# Editing an antibody Fv against sporulation initiation phosphotransferase F

The target is sporulation initiation phosphotransferase F from Myxococcales, possibly just one domain of it.

Target sequence: MKVLIADDEPRIAKSLARIIESYGYEPTLARDGLEAWELFAEDPQIWGLVITDIRMPKLDGVALVKRIRACGSDIRVVFISGHGEVPDVEGVAPAMFLAKPFRRAQLLDALNGI

Starting Fv: VH: EVQLVESGGGLVKPGGSLKLSCTASGFTFSDYNMSWVRQTPEKRLEWVAFIEYNGDYTYYPDTVKGRFTISRDNAENTLYLQMSSLKSEDTAIYYCARTKDDLFDYWGLGTTLTVSS VL: DIQMTQSPSSLSASLGGRVTITCKASQDLMNVLAWYQHKPGKGPRLLIHYAKQLQPGIPSRFSGSGSGRDYSFSISNLEPEDVATYYCLQNVKTYSFGAGTKLELK

Structure prediction before any mutation:
């Protein structure tokens, strides 16, 4: 399964990618929301999961997912939220939220579609 | 209610400089990205600057890059546009716009810049 | 560089009537398109986002449709307050507005 990971913090992005690879999936990293959108829009059907930080440069994670929903995709989404972030979640469902710091097991539950 | 009030417009000669201000109220200013958008005399709308909620990222079209600087003071709920090397093509009504989900969801009434020799 | 071609540039219609304005993009927008109303002496007002979704508080007589490169905006049951200029906006990559459509009453 191909997994799109959008996070502007290189250490977090690399850690997420290692967990995804260890589960037998194929991570693709994007440095910001606009790069993530461009990767998704190139071939929307190839993706099985989107993992996105909420705060990112150029296009934030909520705006990214709203675009994905506007083109008719119901792909599973996991938001990674930082301290004190309260996202406007209207129009992003179905989505899961993981607050930083999160445990490996919480991310693996998202990968299993729970 | 959301209010955005622009000020600082006027008449400037080509090559001159001017700083616009926008005072925000009715929402938590520091939670929102902000933009400047202008309307030309031909009634076209053109985006001219973007700034993130915390000021960490700014973005401009090529037409104004290097001449315009967007900034914000979150303690004073104020957005700024510093313009320099002004050209006649910069003549427009300048709007302050709140940016949510990469869209301009609330706009001010505008302030007019005229660049004329 | 995404070009937006909006048409018509102006139109006149009767009270209670229906009008349709179109925007064609130079590339697929994936429904990432908005519609604005602009009245003299006021700031533009966001009506529709993501091609079809009404902003809160916007009357249902405003509607959006289309996909890909071709998008439409309609007003039904025209009222006097609908006299304005209407703009489409793509926000897929940076921002490009259509040239605008001036609506007048007959």
């Amino acid at each position: 399964m191909k997994v799109l990971i959008a996070d502007d913090e290189p250490r977090i992005a690399k850690s997420l990618a290692r967990i995804i690879e260890s589960y037998g999936y194929e991570p693709t990293l994007a440095r910001d929301g606009l790069e993530a959108w461009e990767l998704f829009a190139e071939d929307p059907q190839i993706w099985g999961l989107v993992i996105t930080d909420i705060r990112m440069p150029k296009l934030d994670g909520v705006a990214l997912v709203k675009r994905i929903r506007a083109c008719g995709s119901d792909i599973r989404v996991v938001f990674i939220s930082g301290h004190g972030e309260v996202p406007d979640v209207e129009g992003v469902a179905p989505a899961m939220f993981l607050a930083k710091p999160f445990r490996r097991a919480q991310l693996l539950d998202a990968l299993n579609g729970i | 209610e959301v209010q955005l009030v622009e000020s600082g417009g006027g008449l400037v000669k080509p090559g001159g400089s001017l700083k616009l201000s926008c005072t925000a109220s009715g929402f938590t200013f520091s939670d929102y990205n902000m933009s400047w958008v202008r309307q030309t005399p031909e009634k076209r709308l053109e985006w001219v600057a973007f700034i993130e909620y915390n000021g960490d990222y700014t973005y401009y079209p090529d037409t104004v890059k290097g001449r315009f600087t967007i900034s914000r003071d979150n303690a004073e709920n104020t957005l700024y546009l510093q313009m320099s090397s002004l050209k006649s093509e910069d003549t427009a009504i300048y709007y302050c716009a709140r940016t949510k989900d990469d869209l301009f969801d609330y706009w001010g009434l505008g302030t007019t810049l005229t660049v004329s020799s | 560089d995404i070009q937006m071609t909006q048409s018509p540039s102006s139109l006149s219609a009767s009270l209670g009537g229906r009008v349709t304005i179109t925007c064609k993009a130079s590339q697929d927008l994936m429904n990432v398109l908005a519609w604005y109303q602009h009245k003299p002496g006021k700031g533009p007002r966001l009506l529709i986002h993501y091609a079809k979704q009404l902003q809160p508080g916007i009357p249902s007589r405003f509607s959006g449709s289309g996909s890909g490169r071709d998008y439409s905006f309609s007003i039904s049951n025209l009222e006097p307050e609908d006299v304005a200029t209407y703009y489409c906006l793509q926000n897929v990559k940076t921002y490009s507005f259509g040239a605008g459509t001036k609506l007048e009453l007959k």

All structures and outcomes here are computed, and none has been tested experimentally. Numbering is sequential along each chain. Binder residues carry HC (heavy chain) or LC (light chain), and all others belong to the target.

The light chain sits on a helical patch. LC Met30 packs on Trp37 and Cys71, LC Tyr50 lies across Lys66, Arg67 and Ala70, and the backbones of LC Asn91 and LC Val92 hydrogen-bond to Arg67. CDR-H3 supplies salt bridges: HC Lys100 to Asp88, HC Asp101 to Lys66 and HC Asp102 to Arg67. In CDR-H2, HC Tyr53 and HC Tyr57 rest on the loop residues Arg55 and Lys58, respectively.

Each variant is built on and compared with the baseline, the best design so far.

## LC Gln55Glu

LC Gln55Glu makes the Fv more likely to bind, by the model, and becomes the baseline. Neither side chain at this CDR-L2 position holds a steady target contact, and HC Tyr57 loses its packing on Lys58, so the contacts don't explain the gain.

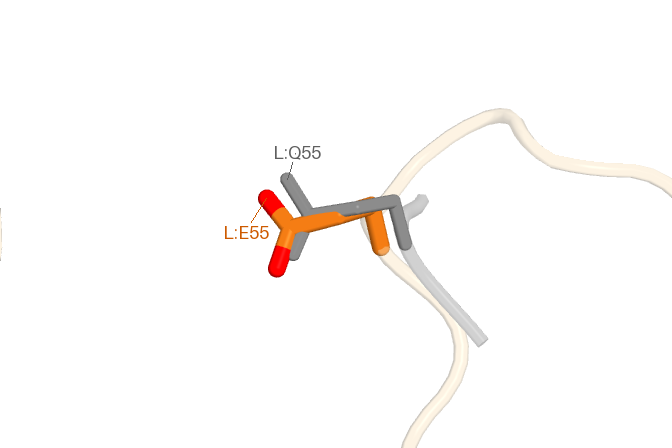
LC Gln55Glu, with the old side chain gray and the new one orange; target residues, blue in these close-ups, are too distant to appear here. The close-ups each come from a single predicted structure, whose polar contacts are dashed; some don't hold up in repeat predictions, and the text doesn't count them.

## HC Tyr57His

With HC Tyr57His, the model again finds binding more likely, and the edit is kept. This CDR-H2 tyrosine now rests on Pro57, and histidine does the same. The smaller ring may fit the loop more comfortably, but no new contact accounts for the improvement.

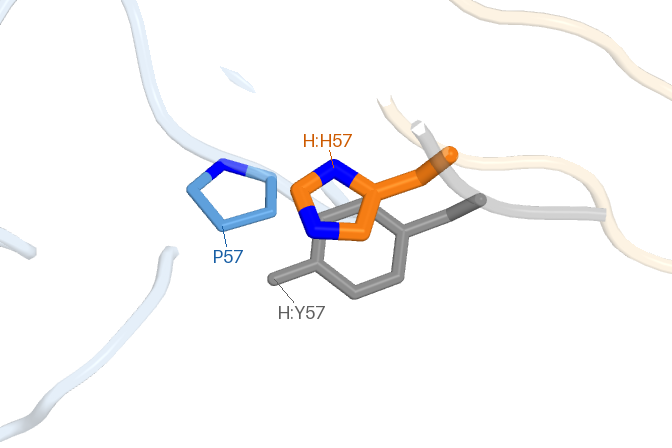
HC Tyr57His beside target Pro57.

## HC Asp101Pro

HC Asp101Pro is predicted to be far less likely to bind and is dropped. The CDR-H3 aspartate packs on Lys66 and forms a salt bridge with it, whereas proline packs on Asp60 and Ala63. Losing the charge pair probably hurts, and proline's rigid backbone may add strain.

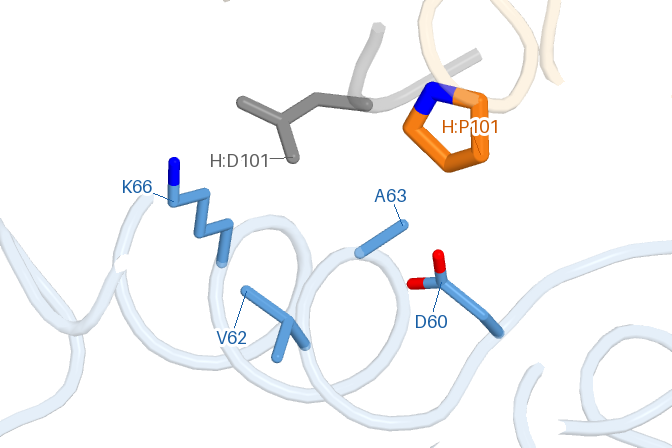
HC Asp101Pro with target Asp60, Val62, Ala63 and Lys66.

## LC Asn31His

LC Asn31His leaves the modelled chance of binding about the same, so the baseline stands. The CDR-L1 asparagine hydrogen-bonds to the backbone of Ala70, while histidine only grazes that residue. The bond appears to be dispensable.

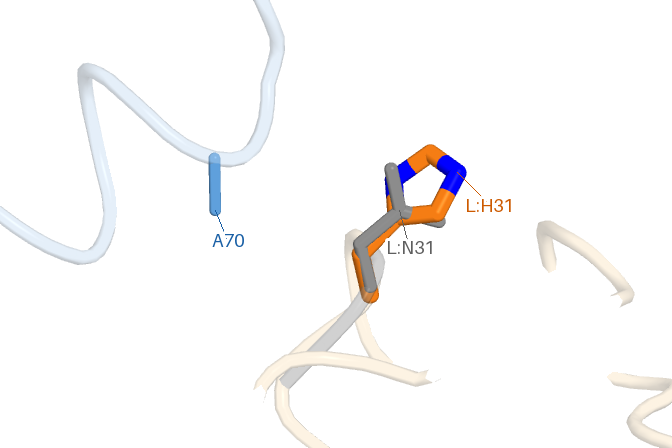
LC Asn31His near target Ala70.

## HC Glu52Asp and LC Asn31Val

Together, HC Glu52Asp and LC Asn31Val are more likely to bind, by the model, and both are carried forward. In CDR-H2, HC Glu52 brushes Met56, Pro57 and Lys58, while the shorter aspartate has no steady contact in this variant. LC Val31 trades the hydrogen bond for packing on Ala70, a reasonable match between small nonpolar side chains. Neither edit can be credited separately.

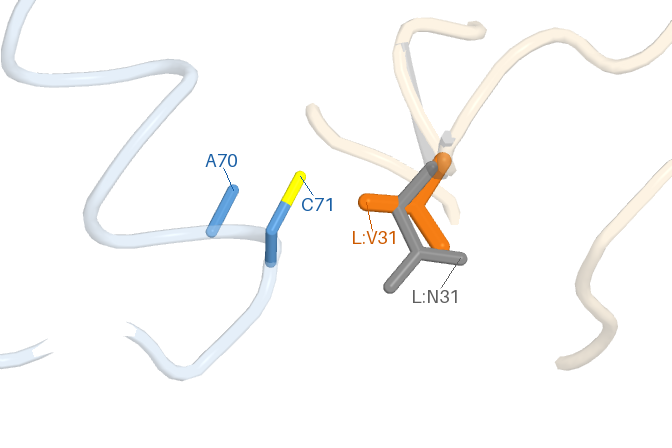
LC Asn31Val with target Ala70 and Cys71.

## LC Glu55Gln

The reversion LC Glu55Gln makes little difference to predicted binding, and the baseline keeps glutamate. Again, neither residue contacts the target steadily. Whatever glutamate offered earlier, this design doesn't seem to depend on it.

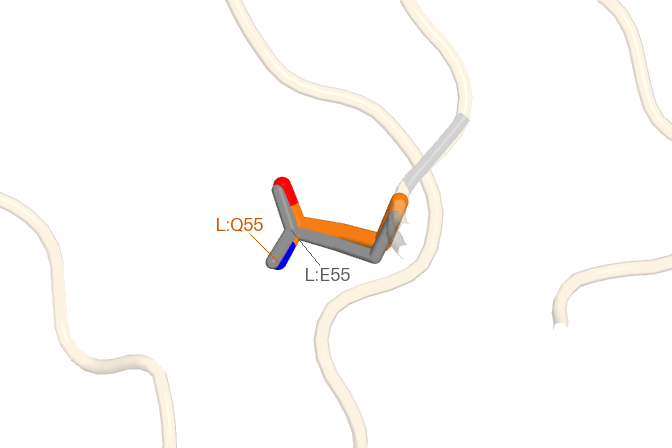
LC Glu55Gln, with no target residue near enough to draw.

## LC Val32Ala

LC Val32Ala comes out far less likely to bind in the model and is discarded. The CDR-L1 valine packs on Arg67, but with alanine the Fv has no reliable placement on the target. A lone methyl group may be too small to support the arginine.

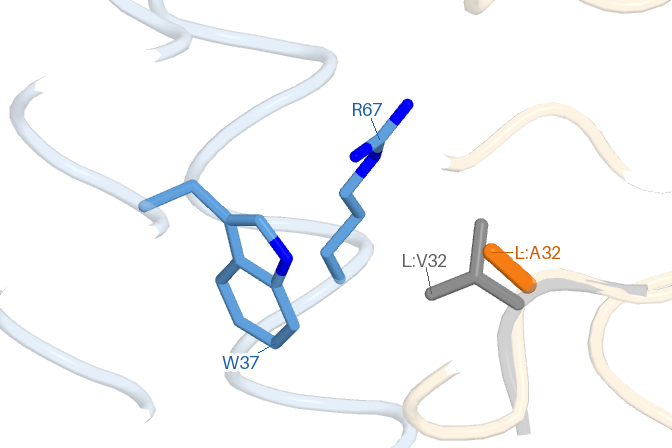
LC Val32Ala with target Trp37 and Arg67.

## HC Asp101Thr

By the model, HC Asp101Thr is less likely to bind, so aspartate stays. Like proline, threonine packs on Asp60 and Ala63 and gives up Lys66. Removing the charge ends an unfavorable approach to Asp88, but that apparently doesn't repay the lost salt bridge. Both neutral replacements point to the value of an acid here.

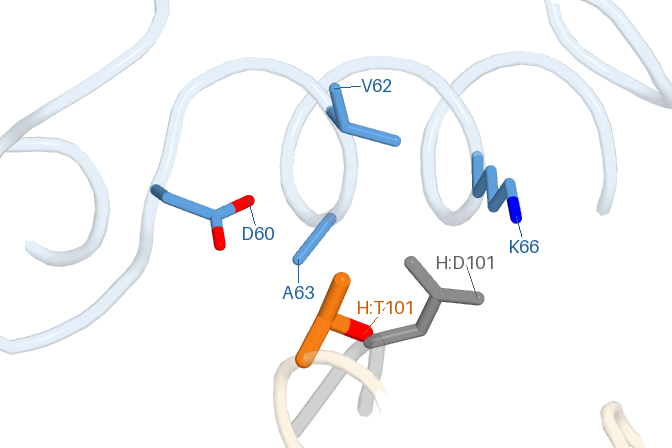
HC Asp101Thr with target Asp60, Val62, Ala63 and Lys66.

## LC Tyr50Ser

LC Tyr50Ser makes predicted binding far less likely and is rejected. The CDR-L2 tyrosine covers Lys66, Arg67 and Ala70, and with serine the model cannot settle on a docking arrangement. A broad ring suits the long hydrocarbon stems of lysine and arginine, and serine presumably leaves them uncovered.

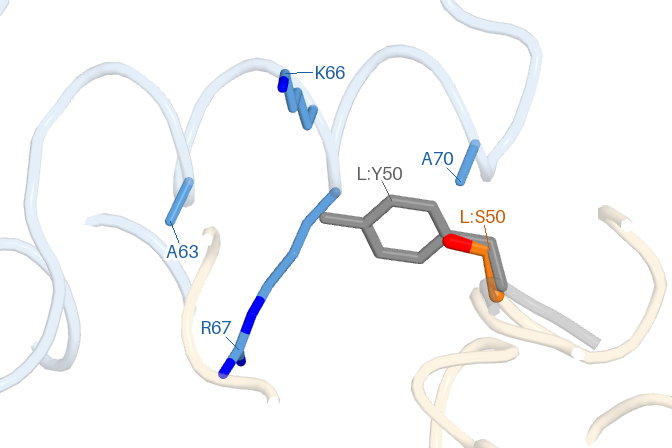
LC Tyr50Ser with target Ala63, Lys66, Arg67 and Ala70.

## HC Tyr59Lys and LC Tyr50Leu

The pair HC Tyr59Lys and LC Tyr50Leu is less likely to bind, by the model, and neither edit is kept. HC Tyr59, in CDR-H2, packs on Lys58 and hydrogen-bonds to its backbone. Lysine makes no steady contact there, and the backbone hydrogen bond between HC Asp31 and Arg55 also disappears.

LC Leu50 still packs on Lys66, Arg67 and Ala70, and LC Val32 gains contact with Trp37. The visible damage is on the heavy-chain side, although leucine could share the blame.

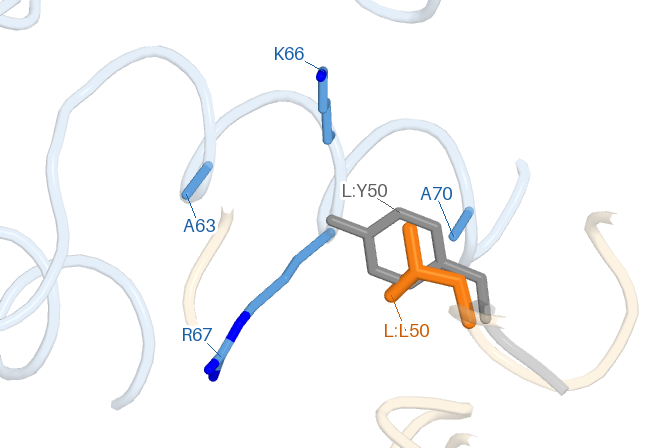
LC Tyr50Leu with target Ala63, Lys66, Arg67 and Ala70.

## HC Asp101Thr and LC Val32Tyr

Combining HC Asp101Thr with LC Val32Tyr leaves the Fv far less likely to bind in the model, and the baseline is unchanged. The Lys66 salt bridge and the valine against Arg67 are both removed, and no dependable pose emerges. Threonine alone does less harm, which suggests that tyrosine adds to the problem, perhaps by crowding Arg67.

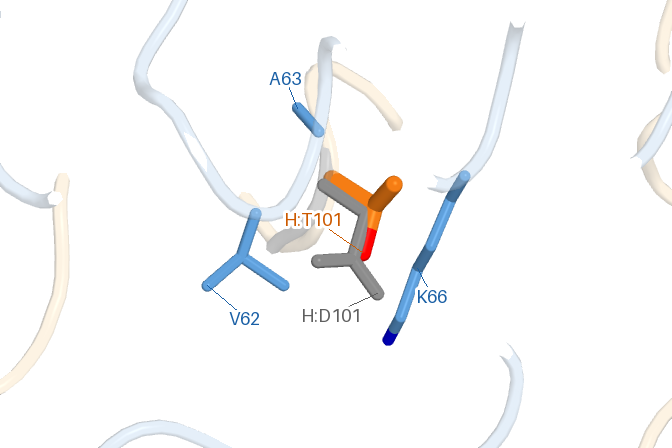
HC Asp101Thr with target Val62, Ala63 and Lys66, the variant being laid onto the earlier design's pose.

## HC Tyr59Gly

HC Tyr59Gly lowers the predicted likelihood of binding and is set aside. Glycine loses both the packing and the hydrogen bond to Lys58, and HC Asp31 again lets go of Arg55. With this position changed alone, the result suggests that the tyrosine helps hold the heavy chain against the whole loop.

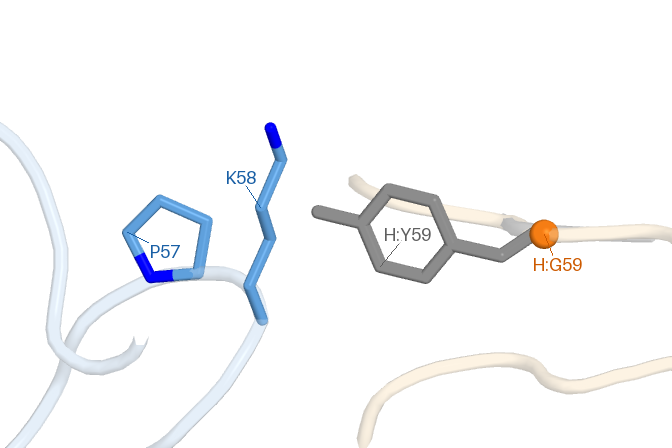
HC Tyr59Gly with target Pro57 and Lys58.

## HC Thr99Val and LC Val32Gln

The model rates HC Thr99Val with LC Val32Gln as more likely to bind, and this becomes the baseline. HC position 99, in CDR-H3, has no steady target contact before or after. LC Gln32 keeps the packing on Arg67, hydrogen-bonds to it and also reaches Trp37. Its slim, flexible side chain with a polar tip seems well suited to that space.

Elsewhere, HC Asp31 gains a salt bridge with Arg55, HC Asn33 hydrogen-bonds to the Lys58 backbone, and HC Phe50 packs on Lys58. Glutamine has the visible new contacts, but the valine may contribute by shaping CDR-H3.

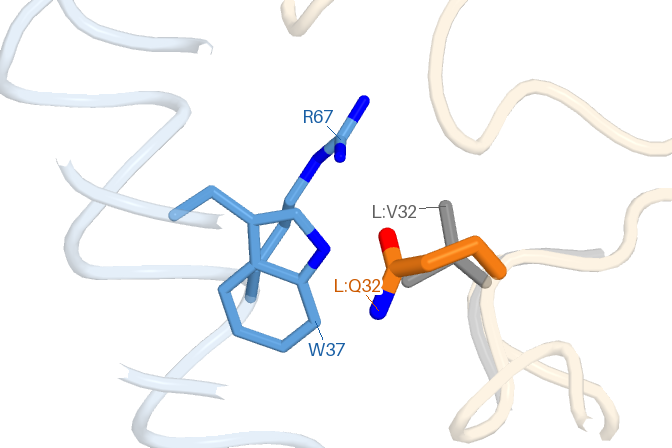
LC Val32Gln with target Trp37 and Arg67.

## HC Tyr59Leu and LC Asn91Leu

With HC Tyr59Leu and LC Asn91Leu, binding is far less likely by the model, and both are dropped. HC Leu59 fails to keep the tyrosine's packing on Lys58. In CDR-L3, LC Leu91 retains the hydrogen bond to Arg67, which uses the binder's backbone.

The losses spread: HC Asn33 and HC Asp102 release Lys58, and HC Lys100 loses its salt bridge with Asp88. This fits the other replacements of HC Tyr59, though the light-chain edit may deepen the fall.

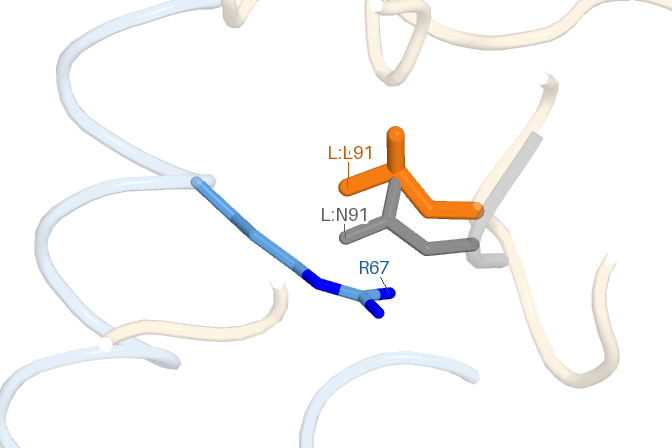
LC Asn91Leu beside target Arg67.

## HC Asp52Pro and HC Tyr53Arg

HC Asp52Pro plus HC Tyr53Arg is far less likely to bind, according to the model, and is not adopted. In this baseline, HC Asp52 packs on Pro57 and hydrogen-bonds to the Lys58 backbone, and proline keeps only the packing. HC Arg53 forms a salt bridge with Asp60 but puts a positive charge beside Arg55, where tyrosine packed.

HC Asp31 loses both its links to Arg55, and LC Gln32 loses its hydrogen bond to Arg67. Repulsion and a stiffened CDR-H2 are both plausible causes.

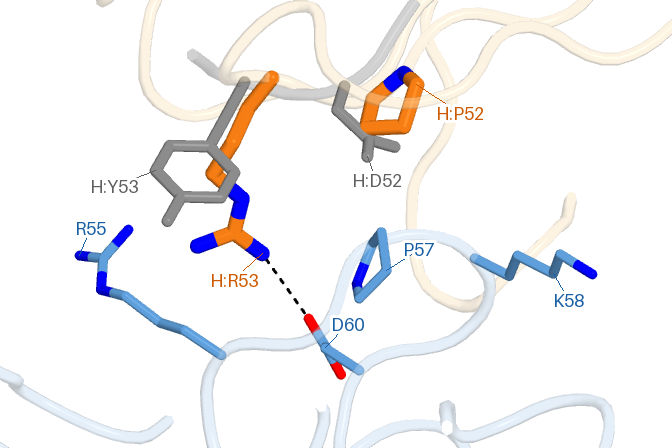
HC Tyr53Arg and HC Asp52Pro with target Arg55, Pro57, Lys58 and Asp60.

## The resulting design

The best design carries HC Glu52Asp, HC Tyr57His, HC Thr99Val, LC Asn31Val, LC Val32Gln and LC Gln55Glu. By the model, it is far more likely to bind than the starting Fv, and its interface is predicted with confidence.

Final Fv: VH: EVQLVESGGGLVKPGGSLKLSCTASGFTFSDYNMSWVRQTPEKRLEWVAFIDYNGDHTYYPDTVKGRFTISRDNAENTLYLQMSSLKSEDTAIYYCARVKDDLFDYWGLGTTLTVSS VL: DIQMTQSPSSLSASLGGRVTITCKASQDLMVQLAWYQHKPGKGPRLLIHYAKQLEPGIPSRFSGSGSGRDYSFSISNLEPEDVATYYCLQNVKTYSFGAGTKLELK

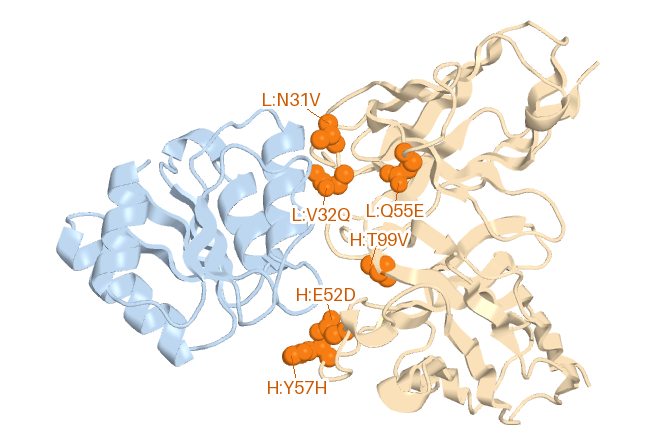
The whole final complex, with the target pale blue, the binder pale orange and side chains that differ from the start as orange spheres.

## What this target wants

On the helical patch, the predictions favor enclosing Lys66 and Arg67. That means a broad side chain such as tyrosine at LC 50, glutamine at LC 32 to span Trp37 and Arg67, and acids at HC 101 and HC 102. The CDR-L3 backbone also holds Arg67, while nonpolar LC Met30 and LC Val31 cover Trp37, Ala41, Ala70 and Cys71.

On the loop from Arg55 to Lys58, they favor rings backed by polar contacts: HC Tyr59 on Lys58, HC His57 on Pro57 and HC Tyr53 on Arg55, supported by HC Asp31, HC Asn33 and HC Asp52. HC Lys100 and LC Lys93 pair with Asp88 and Glu38, respectively, although neither was varied.

The predictions argue against very small residues at LC 32 or LC 50, neutralizing HC Asp101 and replacing HC Tyr59. Tyrosine at LC 32, proline at HC 52 and a positive charge beside Arg55 also look risky, but each was tried only alongside another edit.